The target is a toxin from Rhizobiaceae, or possibly one domain of it: MKTLIFAPKATADIDHIYDYTDETWGYNQAEEYTFGIRDFCRALSLGERSGRKIDQIKRGYRALAYGSHFIVYRETPTTISIIRVLHQRMNIGGHL

The starting binder is an antibody Fv: VH: QVQLVQSGAEVKKPGASVKVSCKGSGYSSSYGFLHWVRQAPGQRLEWIGEILAYLDETKYNQKFKGRVTLTVDISASTAYMELSSLRSEDTAVYYCARDNPWTDIAIWGQGTLVTVSS VL: DVVMTQSPLSLPVTPGEPASISCRSSQSLLNSFGNTKLNWYLQKPGQSPQLLIYGVSNRFSGVPDRFSGSGSGTDFTLKISRVEAEDVGVYYCMQGVQIPATFGQGTKVEIK

Binder residues carry H: or L: for the heavy or light chain, target residues have no prefix, and numbering runs sequentially along each chain. No experiment stands behind these structures or binding outcomes; all are predictions.

The site has a helical side, where Y20, W25 and Y33 meet CDR-H3. Next to it lie two loops, one carrying G67 and S68, the other Q88, R89 and M90. CDR-H1 and CDR-H2 gather around R89 and M90, while CDR-L1 covers a hydrophobic strand surface made of A63, A65 and F70. Each variant is built on the best design so far, the baseline, and judged against it.

If H:T103D is tested, it should come out far behind the baseline. The threonine, in CDR-H3, hydrogen-bonds to S68 through its backbone. Aspartate has the same backbone, yet the variant has no reliable bound structure, which suggests that the side chain matters for fit or loop shape.

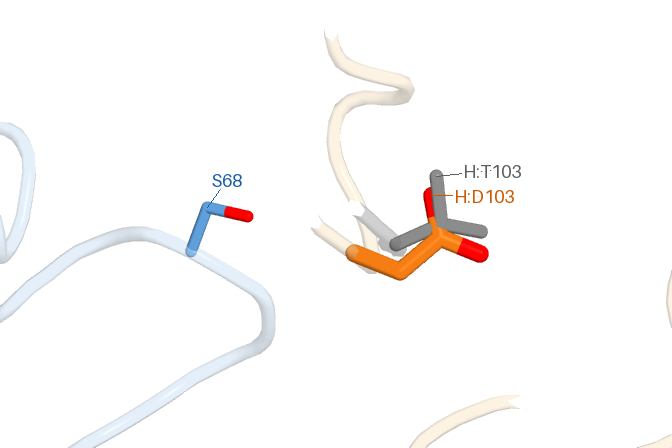
H:T103D beside S68, with the old side chain in gray, the new one in orange and the target in blue. Throughout, dashed lines are the polar contacts of just the one model drawn; the discussion ignores those that don't recur across predictions.

The way I see it, H:G32L+H:E57R is a large loss for predicted binding. H:G32 in CDR-H1 only grazes Y20, and H:E57 in CDR-H2 hydrogen-bonds to H95. The new complex is too uncertain to read, so either the added bulk or the reversed charge could be responsible.

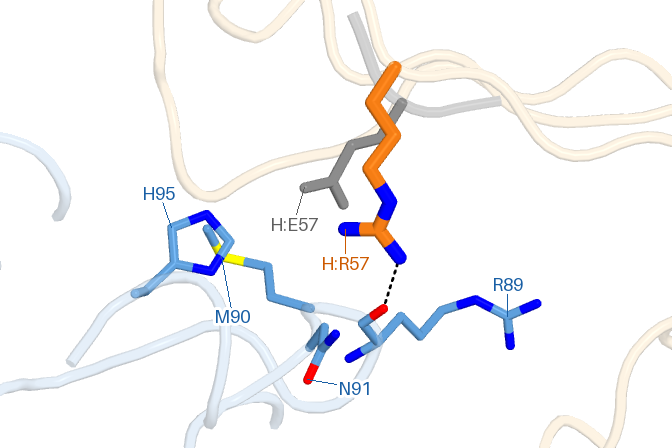
H:E57R with target residues R89, M90, N91 and H95.

Consider H:T103H. Relative to the baseline, predicted affinity is sharply lowered. Without a dependable pose, the backbone bond to S68 cannot be traced. Both an acid and a ring fare badly here, so the loop may rely on threonine's compact, branched shape.

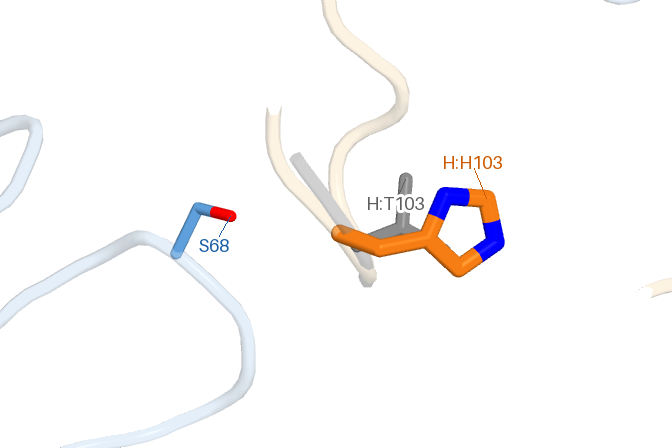
H:T103H next to the target's S68.

The binding outlook for H:P101L is likely very negative. This CDR-H3 proline nestles against T21 and Y33 while its backbone hydrogen-bonds to Y33 and S68. The leucine variant cannot be placed with confidence. Proline's ring restricts the backbone and plausibly holds it ready for those bonds.

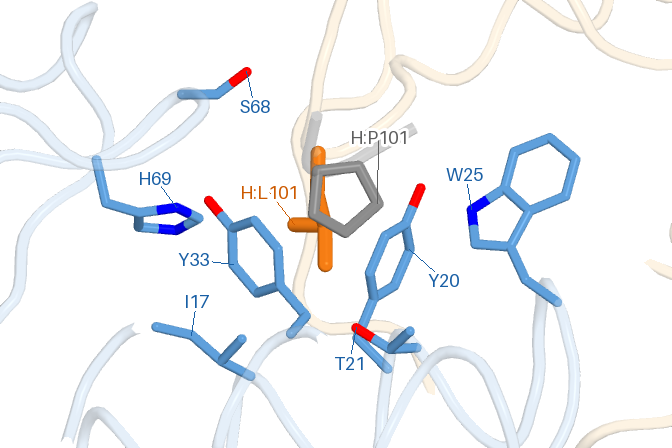
H:P101L among target residues Y20, T21, W25, Y33 and S68.

Put H:W102Y+H:T103D to the test and it should trail the baseline by a wide margin. H:W102 lies against Q29, E32 and Y33, next to the link from H:T103 to S68. No trustworthy complex emerges, but H:T103D does that alone, so we learn little about the tyrosine.

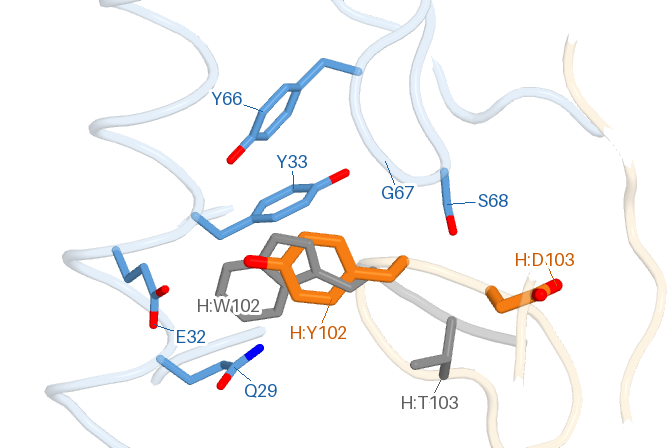
H:W102Y+H:T103D with target residues Q29, E32, Y33 and S68.

I read H:D99T+H:A106V as a major loss for modelled binding. Both sit in CDR-H3. H:D99 forms a salt bridge with R89 and hydrogen bonds with H87 and, through its backbone, Y20 and W25; H:A106 rests on W25. The new pose is unreliable. Threonine gives up the charge and valine may crowd W25, but their effects cannot be separated.

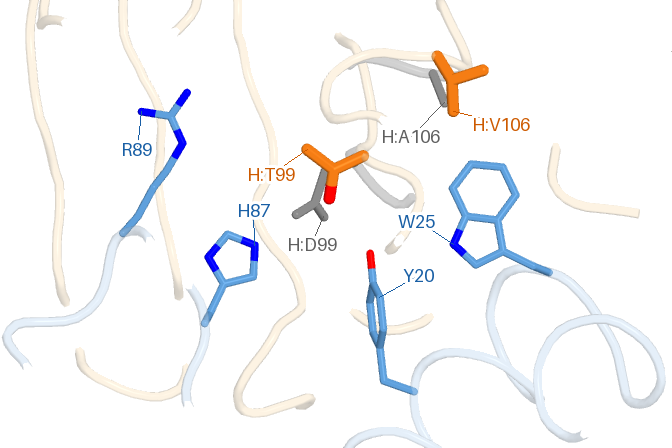
H:D99T+H:A106V with target residues Y20, W25, H87 and R89.

Take H:A106W+L:K37S. Expected affinity falls far below the baseline's. H:A106 touches W25, while L:K37 in CDR-L1 only brushes G67, S68 and Q88. Fitting tryptophan into an alanine's space seems the harder demand, though there is no credible structure to confirm it.

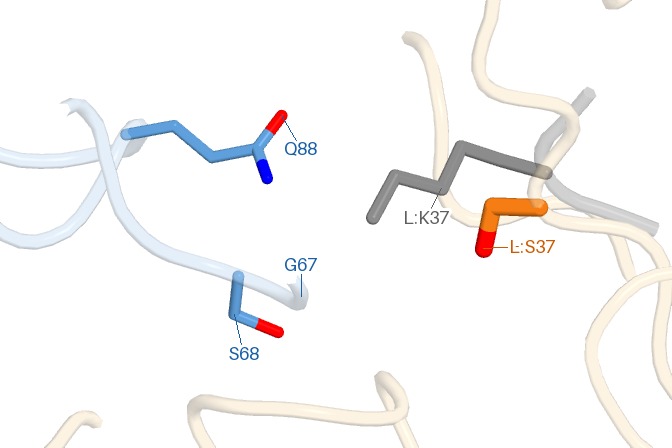
L:K37S, laid onto the earlier design's pose, near G67, S68 and Q88.

For L:N35Q, the predicted binding outlook is strongly positive. The CDR-L1 asparagine hardly reaches A65. Glutamine settles against it and hydrogen-bonds to both Q88 and the backbone of G67. The amide group is the same, so the extra methylene probably supplies the reach it needs. L:N35Q joins the baseline.

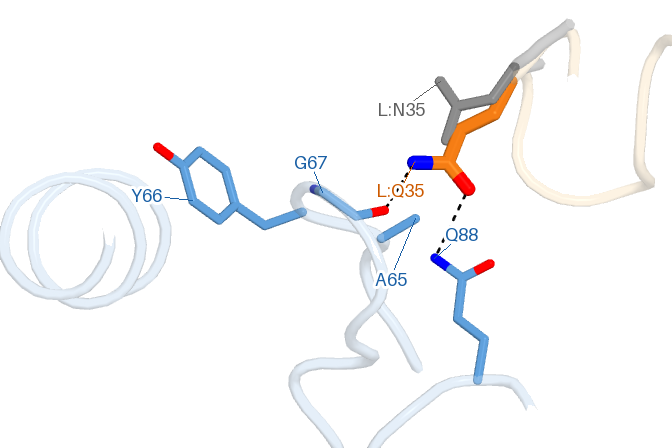
L:N35Q with target residues A65, Y66, G67 and Q88.

If H:F33A+H:W102Y is tested, it should finish behind this new baseline. H:F33 in CDR-H1 leans on H87 and R89, whereas alanine merely skims H87. H:Y102 keeps Q29 and Y33 and adds a hydrogen bond to the Y33 backbone, but loses E32. Elsewhere, H:Y31 picks up H69 and M90 and H:L52 picks up H87, while L:Q35 loses its bond to Q88. The new contacts apparently fail to repay the lost ones.

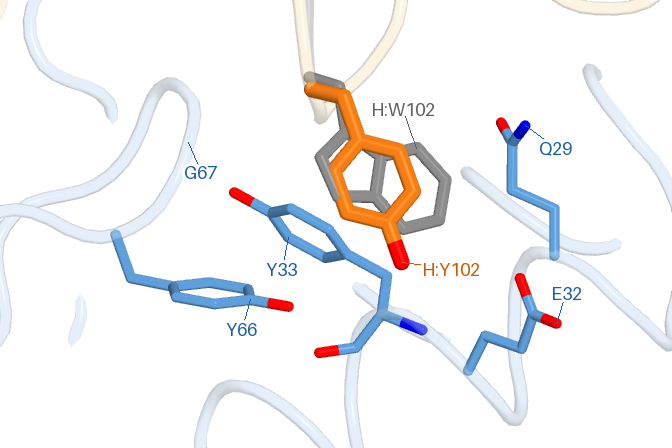
H:W102Y with target residues Q29, E32, Y33 and Y66.

To my eye, H:R98I+L:F60A is a non-event for predicted binding. H:R98 in CDR-H3 lies along Y20, and isoleucine only grazes Y20 and T24. L:F60 in CDR-L2 touches W25, and alanine makes no lasting contact. Both original contacts look dispensable, unless opposing effects cancel. The baseline stays as it is.

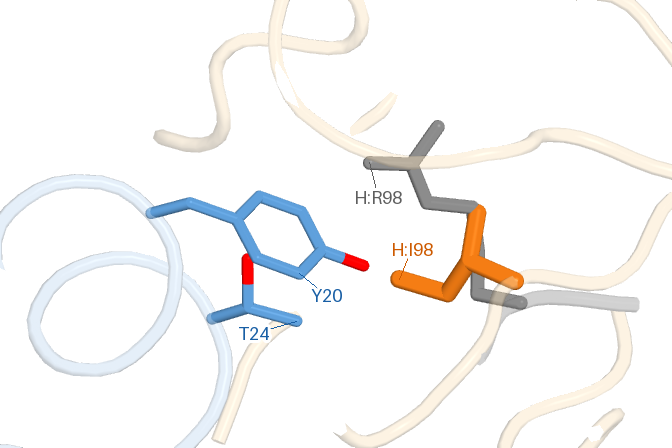
H:R98I beside target residues Y20 and T24.

Consider H:A106W+L:K37F. Computed affinity is greatly lowered, and the pose becomes uncertain. In this baseline L:K37 hydrogen-bonds to Q88, which a phenylalanine side chain cannot do. Crowding of W25 by H:A106W is again a suspect, but both variants carrying it also remove the lysine.

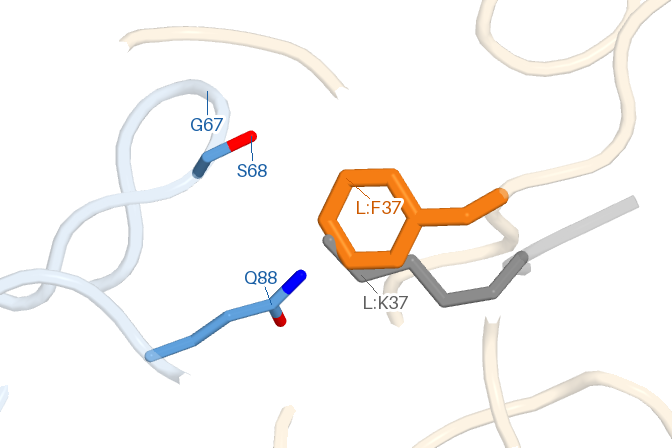
L:K37F with target residues G67, S68 and Q88.

The forecast for H:K59E+H:R98N is much weaker binding. H:K59 in CDR-H2 donates a hydrogen bond to the R89 backbone; glutamate cannot, and finds no steady partner. H:N98 keeps only a faint touch on Y20 and T24, and H:S25 gains contact with E23. Since a similar retreat from Y20 is tolerated with H:I98, H:K59E is the likelier cause, although it is not isolated.

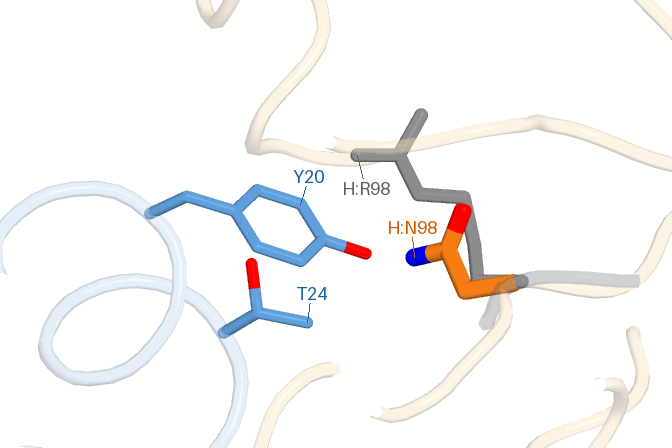
H:R98N beside target residues Y20 and T24.

If tested, L:F33D+L:Q35H should land far behind the baseline. L:F33 in CDR-L1 covers R52, I54, A63, A65 and F70, a mostly greasy patch where a charged aspartate would be costly to bury. Histidine may also miss glutamine's bonds to G67 and Q88. Both ideas are inferences, as the variant has no convincing pose.

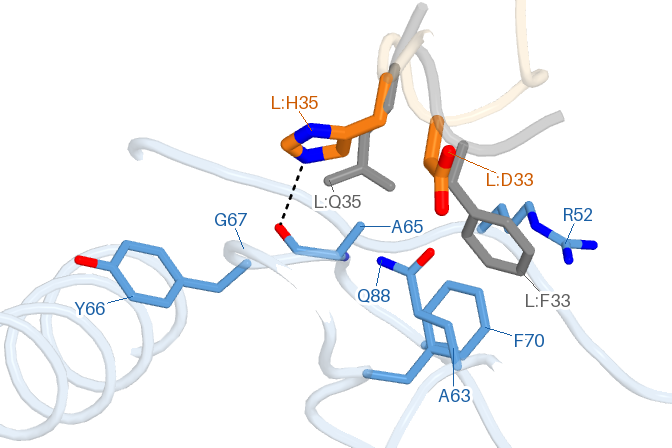
L:F33D+L:Q35H with target residues R52, A63, A65, G67, F70 and Q88.

As I see it, H:D99G+H:W102H is a severe loss for expected binding. Glycine removes an acid that pairs with R89, and histidine shrinks the ring that lies against Q29, E32 and Y33. The bound arrangement is unresolved, perhaps because CDR-H3 loses support in two places at once.

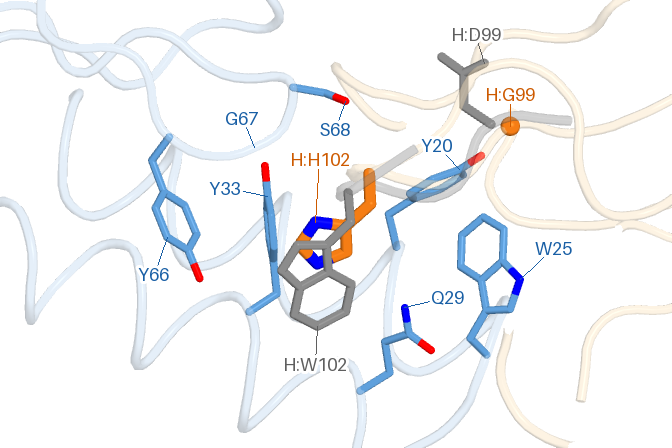
H:D99G+H:W102H with target residues Y20, W25, Q29 and Y33.

Now take H:F33L+H:D99G. Predicted affinity is lowered relative to the baseline. Leucine keeps the contact with R89 but loses H87. Glycine retains the backbone bond to Y20, while the bond to W25 and the salt bridge to R89 disappear. H:N100 also lets go of Q29, and H:V2 gains W25. A complex can evidently still be modelled without H:D99, but the looser hold around R89 probably costs it.

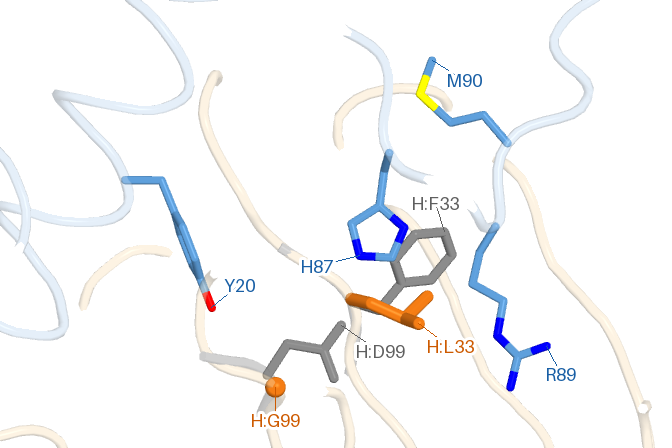
H:F33L+H:D99G with target residues Y20, H87, R89 and M90.

The binding outlook for H:Y31V+L:Q35K is likely very poor. H:Y31 in CDR-H1 rests against H16, which valine may be too short to reach. Lysine replaces the amide that bonds to G67 and Q88 with a longer, charged side chain. No dependable structure shows which matters more.

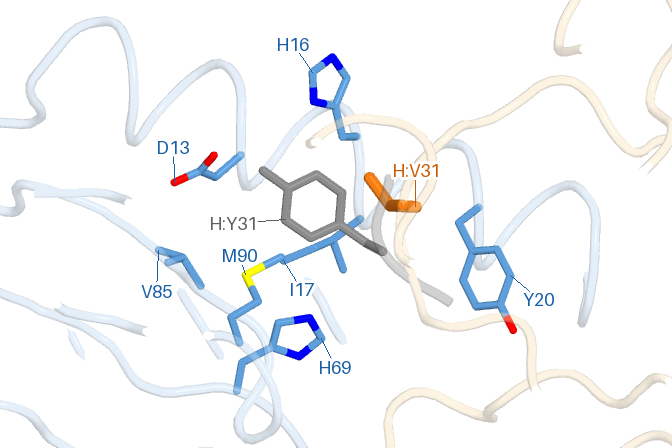
H:Y31V with target residues D13, H16, I17 and Y20.

If H:L52F+H:D104E is tested, it should come out ahead of the baseline. H:F52 in CDR-H2 sits against M90 as the leucine does, and H:E104 in CDR-H3 preserves the salt bridge to R89. Around W25, H:P101 gains contact, while H:A106 loses it and H:D99 loses its backbone bond. These contacts do not clearly explain the gain. An aromatic ring may suit methionine better, or a longer acid may meet R89 more comfortably. Both mutations are kept.

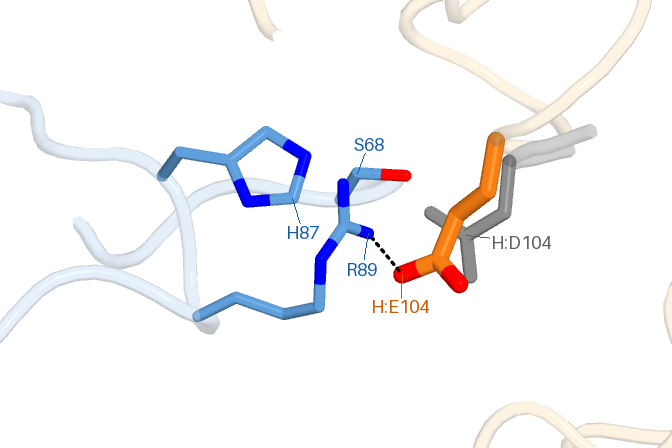
H:D104E with target residues S68, H87 and R89.

The best design overall is H:L52F+H:D104E+L:N35Q, which has a confidently modelled interface and is predicted to bind far better than the start: VH: QVQLVQSGAEVKKPGASVKVSCKGSGYSSSYGFLHWVRQAPGQRLEWIGEIFAYLDETKYNQKFKGRVTLTVDISASTAYMELSSLRSEDTAVYYCARDNPWTEIAIWGQGTLVTVSS VL: DVVMTQSPLSLPVTPGEPASISCRSSQSLLNSFGQTKLNWYLQKPGQSPQLLIYGVSNRFSGVPDRFSGSGSGTDFTLKISRVEAEDVGVYYCMQGVQIPATFGQGTKVEIK

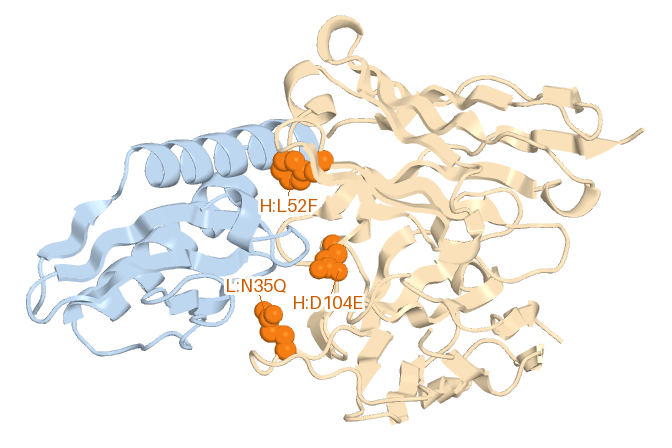
The final complex, with the target in pale blue, the binder in pale orange and the mutated side chains as orange spheres.

So what does this target want? The predictions favor acids around R89: H:E50, H:D99 and H:E104 form salt bridges, backed by a hydrogen bond from H:H35 and the ring of H:F33. They also favor a donor for the R89 backbone at H:K59 and a hydrophobic partner for M90 at H:F52, although that phenylalanine's benefit is seen only together with H:E104.

Against the helical side and S68, they favor a rigid H:P101, a large aromatic at H:W102 and a compact H:T103. On the light chain, they favor the hydrophobic L:F33 over the strand patch, a donor for Q88 at L:K37, and an amide long enough to reach G67 and Q88 at L:Q35, the one gain traceable to a single mutation. H:R98 and L:F60 appear more forgiving.

The clearest things to avoid are leucine in place of H:P101 and aspartate or histidine in place of H:T103. With less certainty, because the evidence comes from paired mutations, the predictions also discourage enlarging H:A106, removing the acid at H:D99, shrinking H:F33, reversing the charge of H:E57 or H:K59, and putting a charge at L:F33 or L:Q35.